Researcher: The target is a TrkA-N domain protein from Halobacteria.

Its sequence is: MRKDIIVVGAGRVGRRVVESLDSDRQRIAVVEPNADTCQQLSTKHKRVIQGDGTAPETMDRAGLADADVVAALTDDTEINLAVCEMAREHAPDARTVLRIARDGERDYGYRSFVDSTVYPAAAGASVAVEQITSE

The starting minibinder is: DPPTKLEKLLTIIIARIKARIARYKREIREVAAAGGPDAPRQIAKLKRYLRDAKGDLRQMKDLLRHPIRERRARARAQQ

Backbone model:
Amino acid sequence: MRKDIIVVGAGRVGRRVVESLDSDRQRIAVVEPNADTCQQLSTKHKRVIQGDGTAPETMDRAGLADADVVAALTDDTEINLAVCEMAREHAPDARTVLRIARDGERDYGYRSFVDSTVYPAAAGASVAVEQITSE
Amino acid sequence: DPPTKLEKLLTIIIARIKARIARYKREIREVAAAGGPDAPRQIAKLKRYLRDAKGDLRQMKDLLRHPIRERRARARAQQ
């Protein structure tokens, strides 16, 4: 059975997640406020909703009421929290995936401006895919 | 140091989750008191929502620890 998945934010993490999801097993709606990004996504993806993911009308167009998963994957932790809270209130049967964006400057105790190693966006995408696809 | 923007937002969200937990507990009591053939199914669903909300509360409280720890670390470094 196909899962209905809403991905909020098509920045580095969200785009990688959308590209990694198996479209035969999932129906994916991507919510993104930036028009140029939406244009680029629409060349490959059928369900691209331009809008503010914190706006209820945008999430209604994305199919929030019937969503199995809502993944808030923007670079803004505050936006992601608001999206997940909306999903818990209005679609309590959906699984919510919350990205804590780049608090790593503080949370990991490490300077993110040093070319030191790790691609937090890549690591975040892998974790998000696991949470979206787990049972 | 004053609370950060994230700290203020998390405080609001935590309050909303606490209110949602109280609402689910009340609804469970009301469904149990009213009874009927669907009451067990309704109560099971509400208990699942309650469990999820309690998990959310733990997660948001854990997230709140990070900004508070950062403020305290900066205050100590300035002493």
């Amino acid at each position: 059975m196909r899962k209905d998945i809403i991905v909020v934010g098509a920045g580095r993490v969200g785009r990688r997640v959308v590209e990694s999801l198996d479209s035969d097993r999932q129906r994916i709606a991507v919510v993104e406020p930036n028009a140029d990004t939406c244009q680029q996504l629409s060349t490959k993806h059928k369900r691209v909703i331009q809008g503010d993911g914190t706006a209820p009308e945008t999430m209604d167009r994305a199919g929030l009421a019937d969503a199995d998963v809502v993944a808030a994957l923007t670079d803004d932790t505050e936006i992601n929290l608001a999206v997940c809270e909306m999903a818990r209130e209005h679609a309590p049967d959906a699984r919510t995936v919350l990205r804590i964006a780049r608090d790593g400057e503080r949370d990991y105790g490490y300077r993110s401006f040093v070319d030191s190693t790790v691609y937090p966006a890549a690591a975040g995408a892998s974790v998000a895919v696991e949470q979206i696809t787990s049972e | 140091d004053p609370p950060t923007k994230l700290e203020k937002l998390l405080t609001i969200i935590i309050a909303r989750i606490k209110a949602r937990i109280a609402r689910y507990k009340r609804e469970i009591r009301e469904v149990a008191a009213a009874g009927g053939p669907d009451a067990p199914r309704q109560i099971a669903k509400l208990k699942r929502y309650l469990r999820d909300a309690k998990g959310d509360l733990r997660q948001m409280k854990d997230l709140l620890r990070h900004p508070i720890r950062e403020r305290r670390a900066r205050a100590r470094a300035q002493q």

Modeller: Every structure and binding outcome discussed here is computed, not measured.

Researcher: What does p.Arg16Lys, in the binder's first helix, do?

Modeller: It ranks better than the starting design and becomes the baseline. Arg16 only grazes the target's Glu85, whereas Lys16 packs against it. The positive charge is kept, so the gain may come from the slimmer lysine fitting more easily beside this acidic helix.

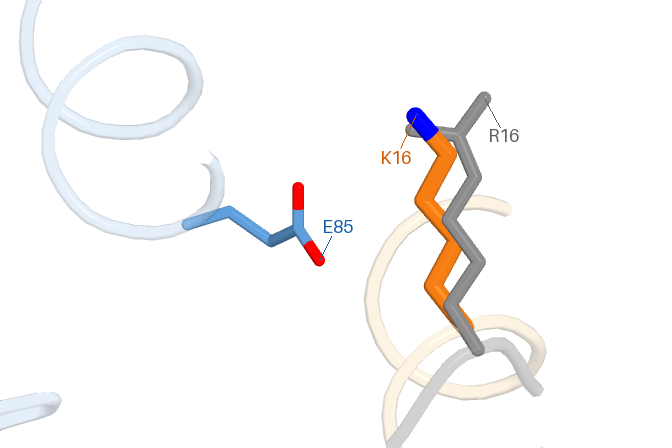
The p.Arg16Lys swap beside target Glu85, with the old side chain gray, the new one orange and the target residue blue. Each close-up shows one of several predicted models, with close polar atoms joined by dashes; the discussion ignores those that don't recur across predictions.

Researcher: And p.Asp56Leu, in the second helix?

Modeller: That is a large predicted loss, so the baseline stands. Asp56 forms a salt bridge with the target's Arg88 and rests against its Phe113. Leucine touches both but cannot pair with the charge. Binder Leu63 gains contact with target Gly109, but the losses elsewhere include binder Lys5's salt bridge to target Glu78 and binder Gln59's hydrogen bond to the Phe113 backbone. The new packing apparently fails to repay these polar links.

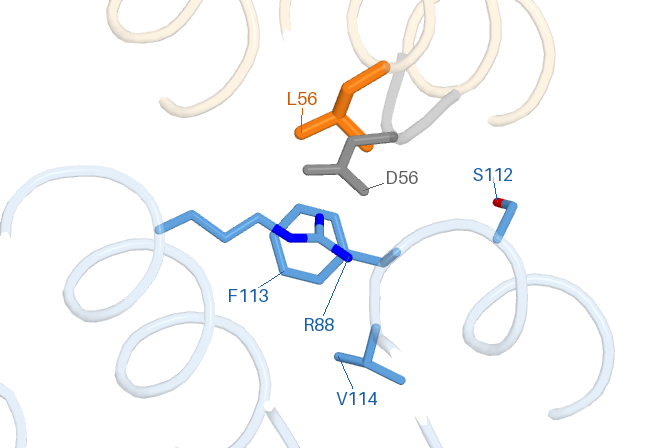
The p.Asp56Leu swap with target Arg88, Ser112, Phe113 and Val114.

Researcher: How does p.Leu10Ile/p.Asp56Phe/p.His66Arg fare?

Modeller: It ranks worse and is dropped. Phe56 lies against the target's Arg88 without the aspartate's salt bridge or its contact with target Phe113. Binder position 10 loses a faint touch on target Leu81, and position 66 stops packing against target Tyr108. Any of the three swaps could be responsible.

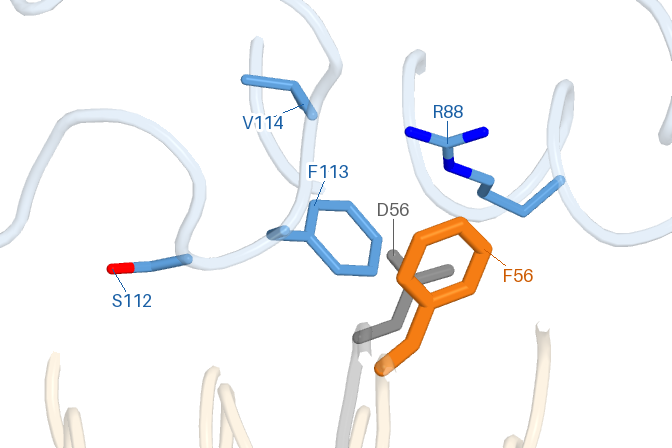
The p.Asp56Phe swap with target Arg88, Ser112, Phe113 and Val114.

Researcher: What about p.Arg20Lys/p.Tyr24Asn/p.Lys45Asn?

Modeller: The calculation strongly disfavors it and cannot place it reliably on the target. In the baseline, binder Arg20 forms salt bridges from the first helix to target Glu85 and Glu89. Binder Tyr24 only brushes target Pro92, and Lys45 has no lasting partner. That makes the arginine swap the likeliest cause, though this variant does not isolate it.

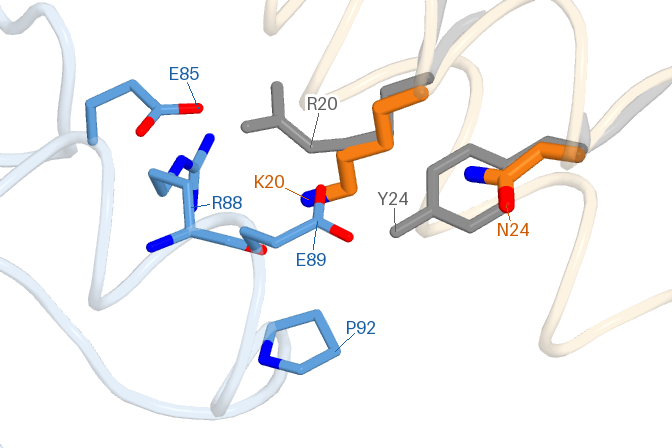
The p.Arg20Lys/p.Tyr24Asn swaps laid onto the baseline pose, with target Glu85, Arg88, Glu89 and Pro92.

Researcher: What happens with p.Leu6Phe, early in the first helix?

Modeller: It ranks about the same, so Leu6 stays. The leucine has a backbone hydrogen bond to the target's Glu78 and packs against its Tyr108. Phenylalanine instead leans on target Glu78 and Leu81, while binder Lys5 loses its packing with Glu78. This looks like an even trade.

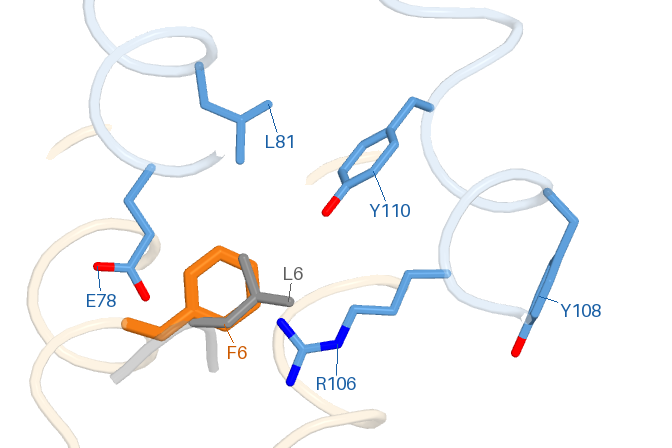
The p.Leu6Phe swap with target Glu78, Leu81, Arg106, Tyr108 and Tyr110.

Researcher: And p.Met60Trp, in the second helix?

Modeller: It is a much poorer predicted binder. Met60 rests on the target's Phe113, and tryptophan reaches its Leu81 as well. Nearby binder residues also gain contacts, but the binder's Arg20 and Arg23 lose their salt bridges to target Glu89. The bulky ring may improve local packing at the expense of charge pairing farther away.

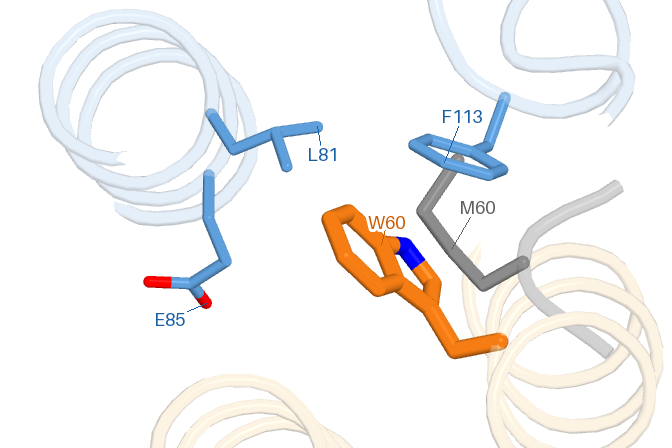
The p.Met60Trp swap with target Leu81, Glu85 and Phe113.

Researcher: What about p.Leu63Ile, a turn farther along?

Modeller: It brings a large predicted gain and becomes the baseline. Leu63 contacts the target's Tyr110, and Ile63 adds the neighboring Gly109. Binder Glu70 gains a salt bridge to target Arg106, binder Leu6 packs against target Glu78, and binder Gln59 moves its hydrogen bond from the target's Phe113 backbone to Ser112. Isoleucine branches closer to the backbone than leucine, which may seat this helix better along the target's loop.

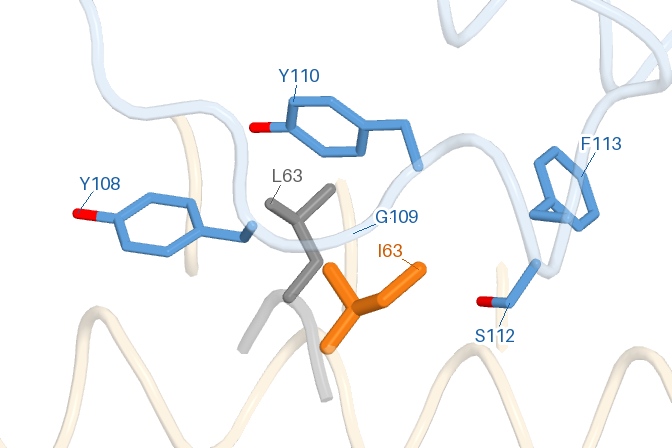
The p.Leu63Ile swap with target Tyr108, Gly109, Tyr110, Ser112 and Phe113.

Researcher: How does p.Leu9Ile/p.Asp56Phe/p.Met60Ile compare with that?

Modeller: It outperforms the baseline in silico, and all three swaps are carried forward. Ile9 keeps contact with the target's Glu78 but lets go of its Leu81, and Ile60 meets target Phe113 as methionine did. Phe56 gives up the salt bridge and packs against target Arg88 and Phe113. An aromatic face can suit both an arginine and another ring, but Phe56 also appears in an earlier variant that ranks worse, so no single swap can take the credit.

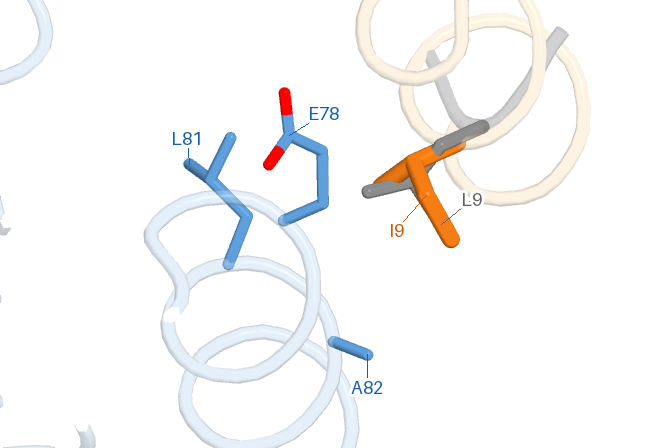
The p.Leu9Ile swap with target Glu78, Leu81 and Ala82.

Researcher: What does p.Arg20Lys do alone?

Modeller: It ranks far worse, with no dependable model of the complex. Arg20 bridges the target's Glu85 and Glu89 and packs against its Arg88. Lysine keeps the charge, so the site probably depends on arginine's reach and its broad guanidinium group, which can donate hydrogen bonds in several directions.

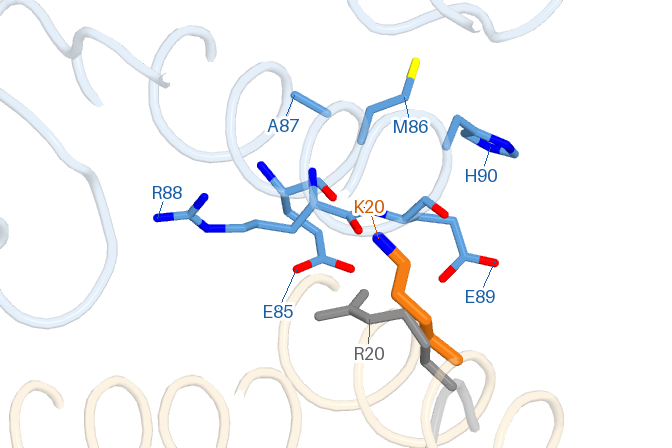
The p.Arg20Lys swap laid onto the baseline pose, with target residues Glu85 through His90.

Researcher: And p.Glu70Arg, late in the second helix?

Modeller: The calculation strongly disfavors it. Glu70 pairs with the target's Arg106, and both hydrogen bonds to and packs against its Tyr108. Arg70 finds no stable contact, and binder Leu6 also loses Tyr108. Reversing the charge removes an attraction and plausibly adds repulsion from Arg106.

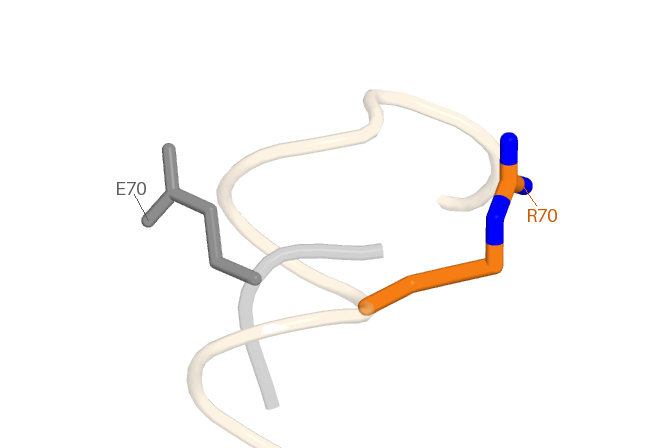
The p.Glu70Arg swap, with the baseline binder laid onto the variant's pose.

Researcher: What comes of p.Arg48Ala/p.Gln59His/p.Ile63Met, all in the second helix?

Modeller: A large predicted loss, with a placement too uncertain to read new contacts from. In the baseline, Arg48 forms a salt bridge with target Asp93, Gln59 hydrogen bonds to target Ser112, and Ile63 sits against target Tyr108 and Tyr110. Alanine cannot make that bridge, and the other swaps reshape contacting side chains, but their effects cannot be separated.

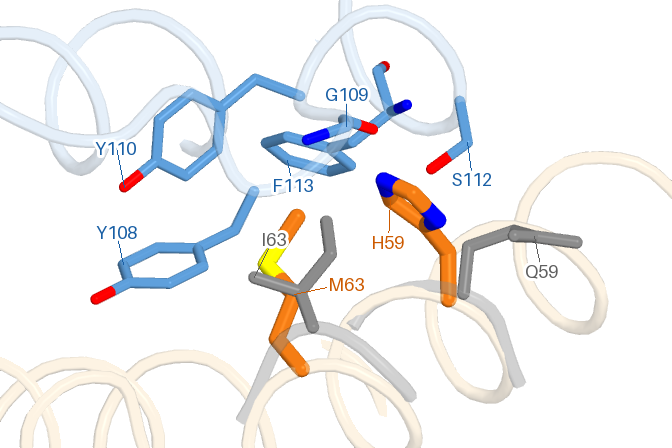
The p.Gln59His/p.Ile63Met swaps laid onto the baseline pose, with target Tyr108, Gly109, Tyr110, Ser112 and Phe113.

Researcher: What if p.Ile60Met restores the original residue there?

Modeller: The ranking hardly moves, and Ile60 stays. Either side chain packs against the target's Phe113, although with methionine the binder's Gln59 loses its hydrogen bond to target Ser112. This suggests that position 60 accepts either medium-sized hydrophobic residue and contributes little to the earlier three-swap gain.

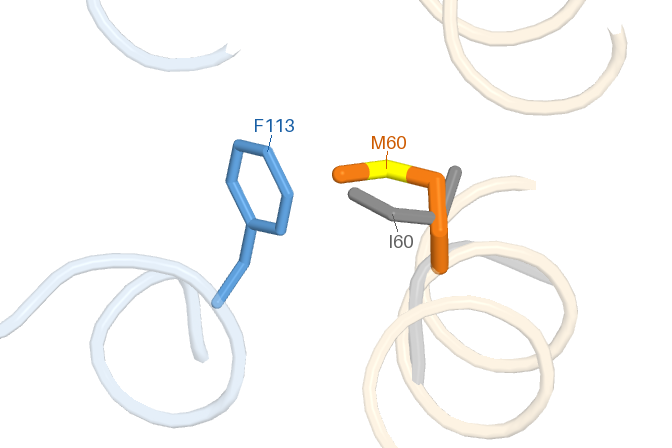
The p.Ile60Met swap beside target Phe113.

Researcher: How about p.Glu70Trp?

Modeller: It underperforms badly in silico. Tryptophan still touches the target's Tyr108, but the hydrogen bond to it and the salt bridge to target Arg106 are gone. The binder shifts, and its Leu6 and Pro67 come away from Tyr108. As with arginine here, the loss suggests that glutamate's polar links help hold this end in place.

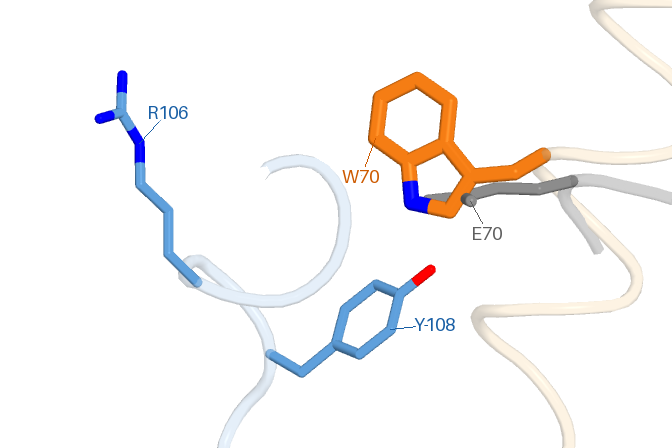
The p.Glu70Trp swap with target Arg106 and Tyr108.

Researcher: And p.Arg20Ala?

Modeller: It is a far poorer predicted binder, and no trustworthy bound arrangement emerges. A methyl group cannot replace the salt bridges to the target's Glu85 and Glu89. With lysine also disfavored, binder Arg20 looks like an anchor that needs both its charge and its shape.

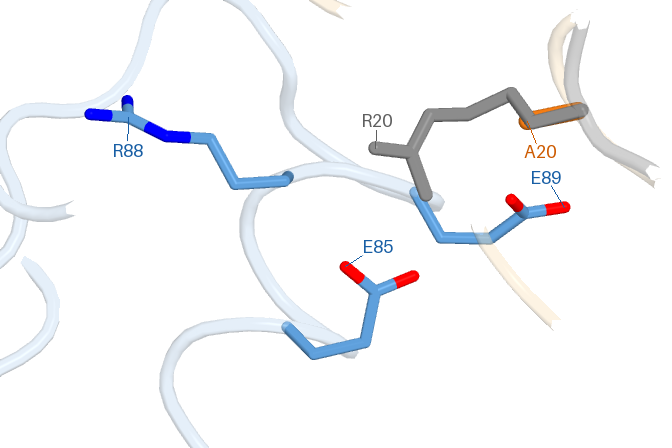
The p.Arg20Ala swap laid onto the baseline pose, with target Glu85, Arg88 and Glu89.

Researcher: What does p.Phe56Tyr change?

Modeller: It comes out roughly level, so Phe56 is kept. Tyrosine preserves the packing against the target's Arg88 and Phe113 and adds a hydrogen bond to Arg88. That bond brings no clear predicted benefit, perhaps because it only replaces bonds to water.

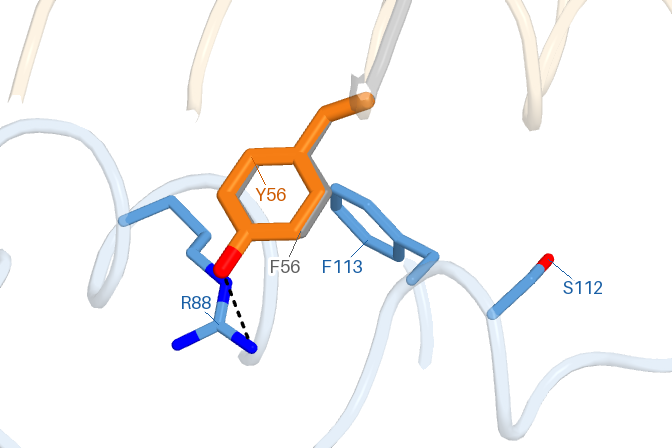
The p.Phe56Tyr swap with target Arg88, Ser112 and Phe113.

Researcher: How does p.Leu10Val/p.Tyr24Asp/p.Ile63His do?

Modeller: It ranks far worse, and its position on the target is unresolved. In the baseline, Leu10 just skims target Leu81, and Tyr24 does the same at target Arg88 and Pro92, while Ile63 packs against target Tyr108 and Tyr110. A polar histidine may fit poorly there, but the new negative charge or the smaller valine could also matter.

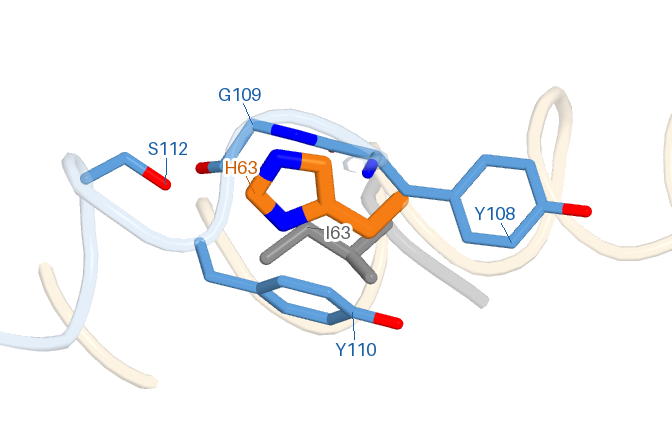
The p.Ile63His swap laid onto the baseline pose, with target Tyr108, Gly109, Tyr110 and Ser112.

Researcher: What about p.Ile9Ser, in the first helix?

Modeller: That gives a large predicted loss. Serine still contacts the target's Glu78, so the local contact does not explain it. Elsewhere, the binder's Lys5, Lys16 and Gln59 lose their links to target Asp76, Glu85 and Ser112, respectively, while its Phe56 and Ile60 pick up target Glu85 and Leu81. A small polar residue may support the helix and its seating less well.

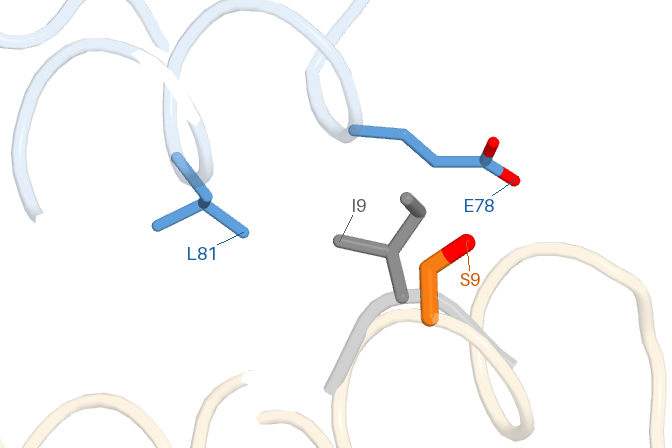
The p.Ile9Ser swap with target Glu78 and Leu81.

Researcher: And p.Leu6Val/p.Ile17Asn/p.Tyr49Arg?

Modeller: It is heavily disfavored by the calculation. Tyr49 packs against the target's Pro92 and Asp93 and hydrogen bonds to the latter, and Arg49 keeps none of this. Binder position 6 moves from target Glu78 and Tyr108 to Thr77 and Leu81. Asn17 still grazes target Glu85 but loses the isoleucine's light touch on target Phe113. Losing the tyrosine is a plausible cause, though it is not tested alone.

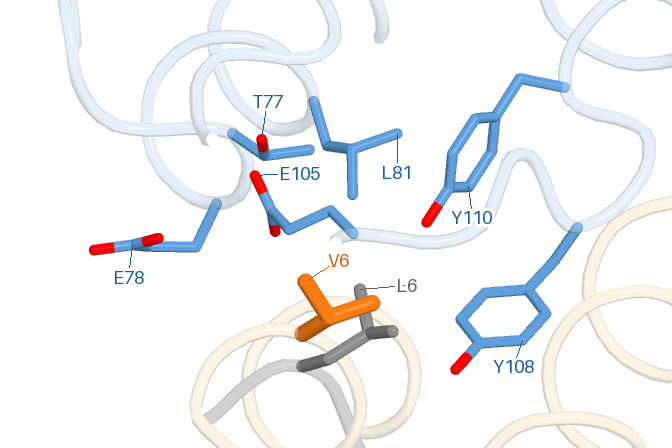
The p.Leu6Val swap with target Thr77, Glu78, Leu81, Glu105, Tyr108 and Tyr110.

Researcher: What is the result for p.Arg20Lys/p.Gln59Tyr/p.Ile63Leu?

Modeller: It underperforms by a wide margin in silico and has no reliable bound structure. It replaces the arginine that bridges target Glu85 and Glu89, the glutamine bonded to target Ser112, and the isoleucine against target Tyr108 and Tyr110. Since p.Arg20Lys alone gives a similar result, this says little about Tyr59.

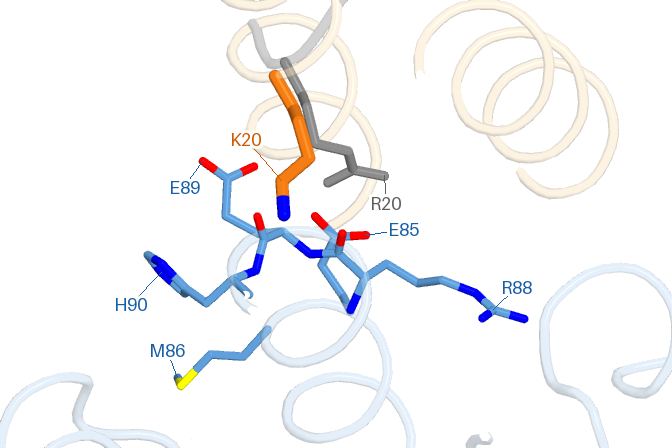
The p.Arg20Lys swap in this variant, laid onto the baseline pose, with target Glu85, Met86, Arg88, Glu89 and His90.

Researcher: Which design ranks best overall?

Modeller: The one carrying p.Leu9Ile/p.Arg16Lys/p.Asp56Phe/p.Met60Ile/p.Leu63Ile. It ranks far better than the start, and its interface is predicted with confidence.

Its sequence is: DPPTKLEKILTIIIAKIKARIARYKREIREVAAAGGPDAPRQIAKLKRYLRDAKGFLRQIKDILRHPIRERRARARAQQ

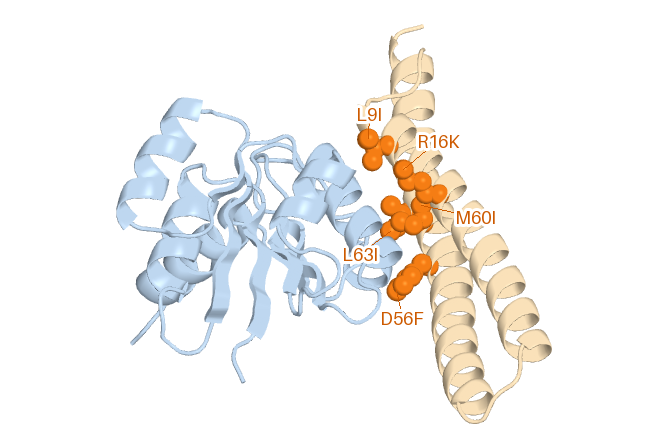
The whole final complex, with the target pale blue, the binder pale orange and the side chains that differ from the start as orange spheres.

Researcher: So what does this target want from a binder?

Modeller: The predictions favor a closely fitted hydrophobic middle flanked by matched charges. The clearest preferences are arginine at binder position 20, facing target Glu85 and Glu89, and glutamate at 70, facing target Arg106 and Tyr108. Isoleucine is strongly favored over leucine at 63, beside target Tyr108 and Tyr110, and lysine ranks above arginine at 16, beside target Glu85.

In the best design's setting, binder position 56 takes phenylalanine or tyrosine against target Arg88 and Phe113, position 60 takes isoleucine or methionine, and position 9 prefers isoleucine to serine. The binder's Arg48 and Tyr49 hold the target loop around Asp93 in the model, though neither is tested alone.

The calculation disfavors lysine or alanine at 20, arginine or tryptophan at 70, tryptophan at 60, and leucine in place of aspartate at 56. Extra contacts do not guarantee a predicted gain, and swaps that look conservative can move the ranking a long way in either direction.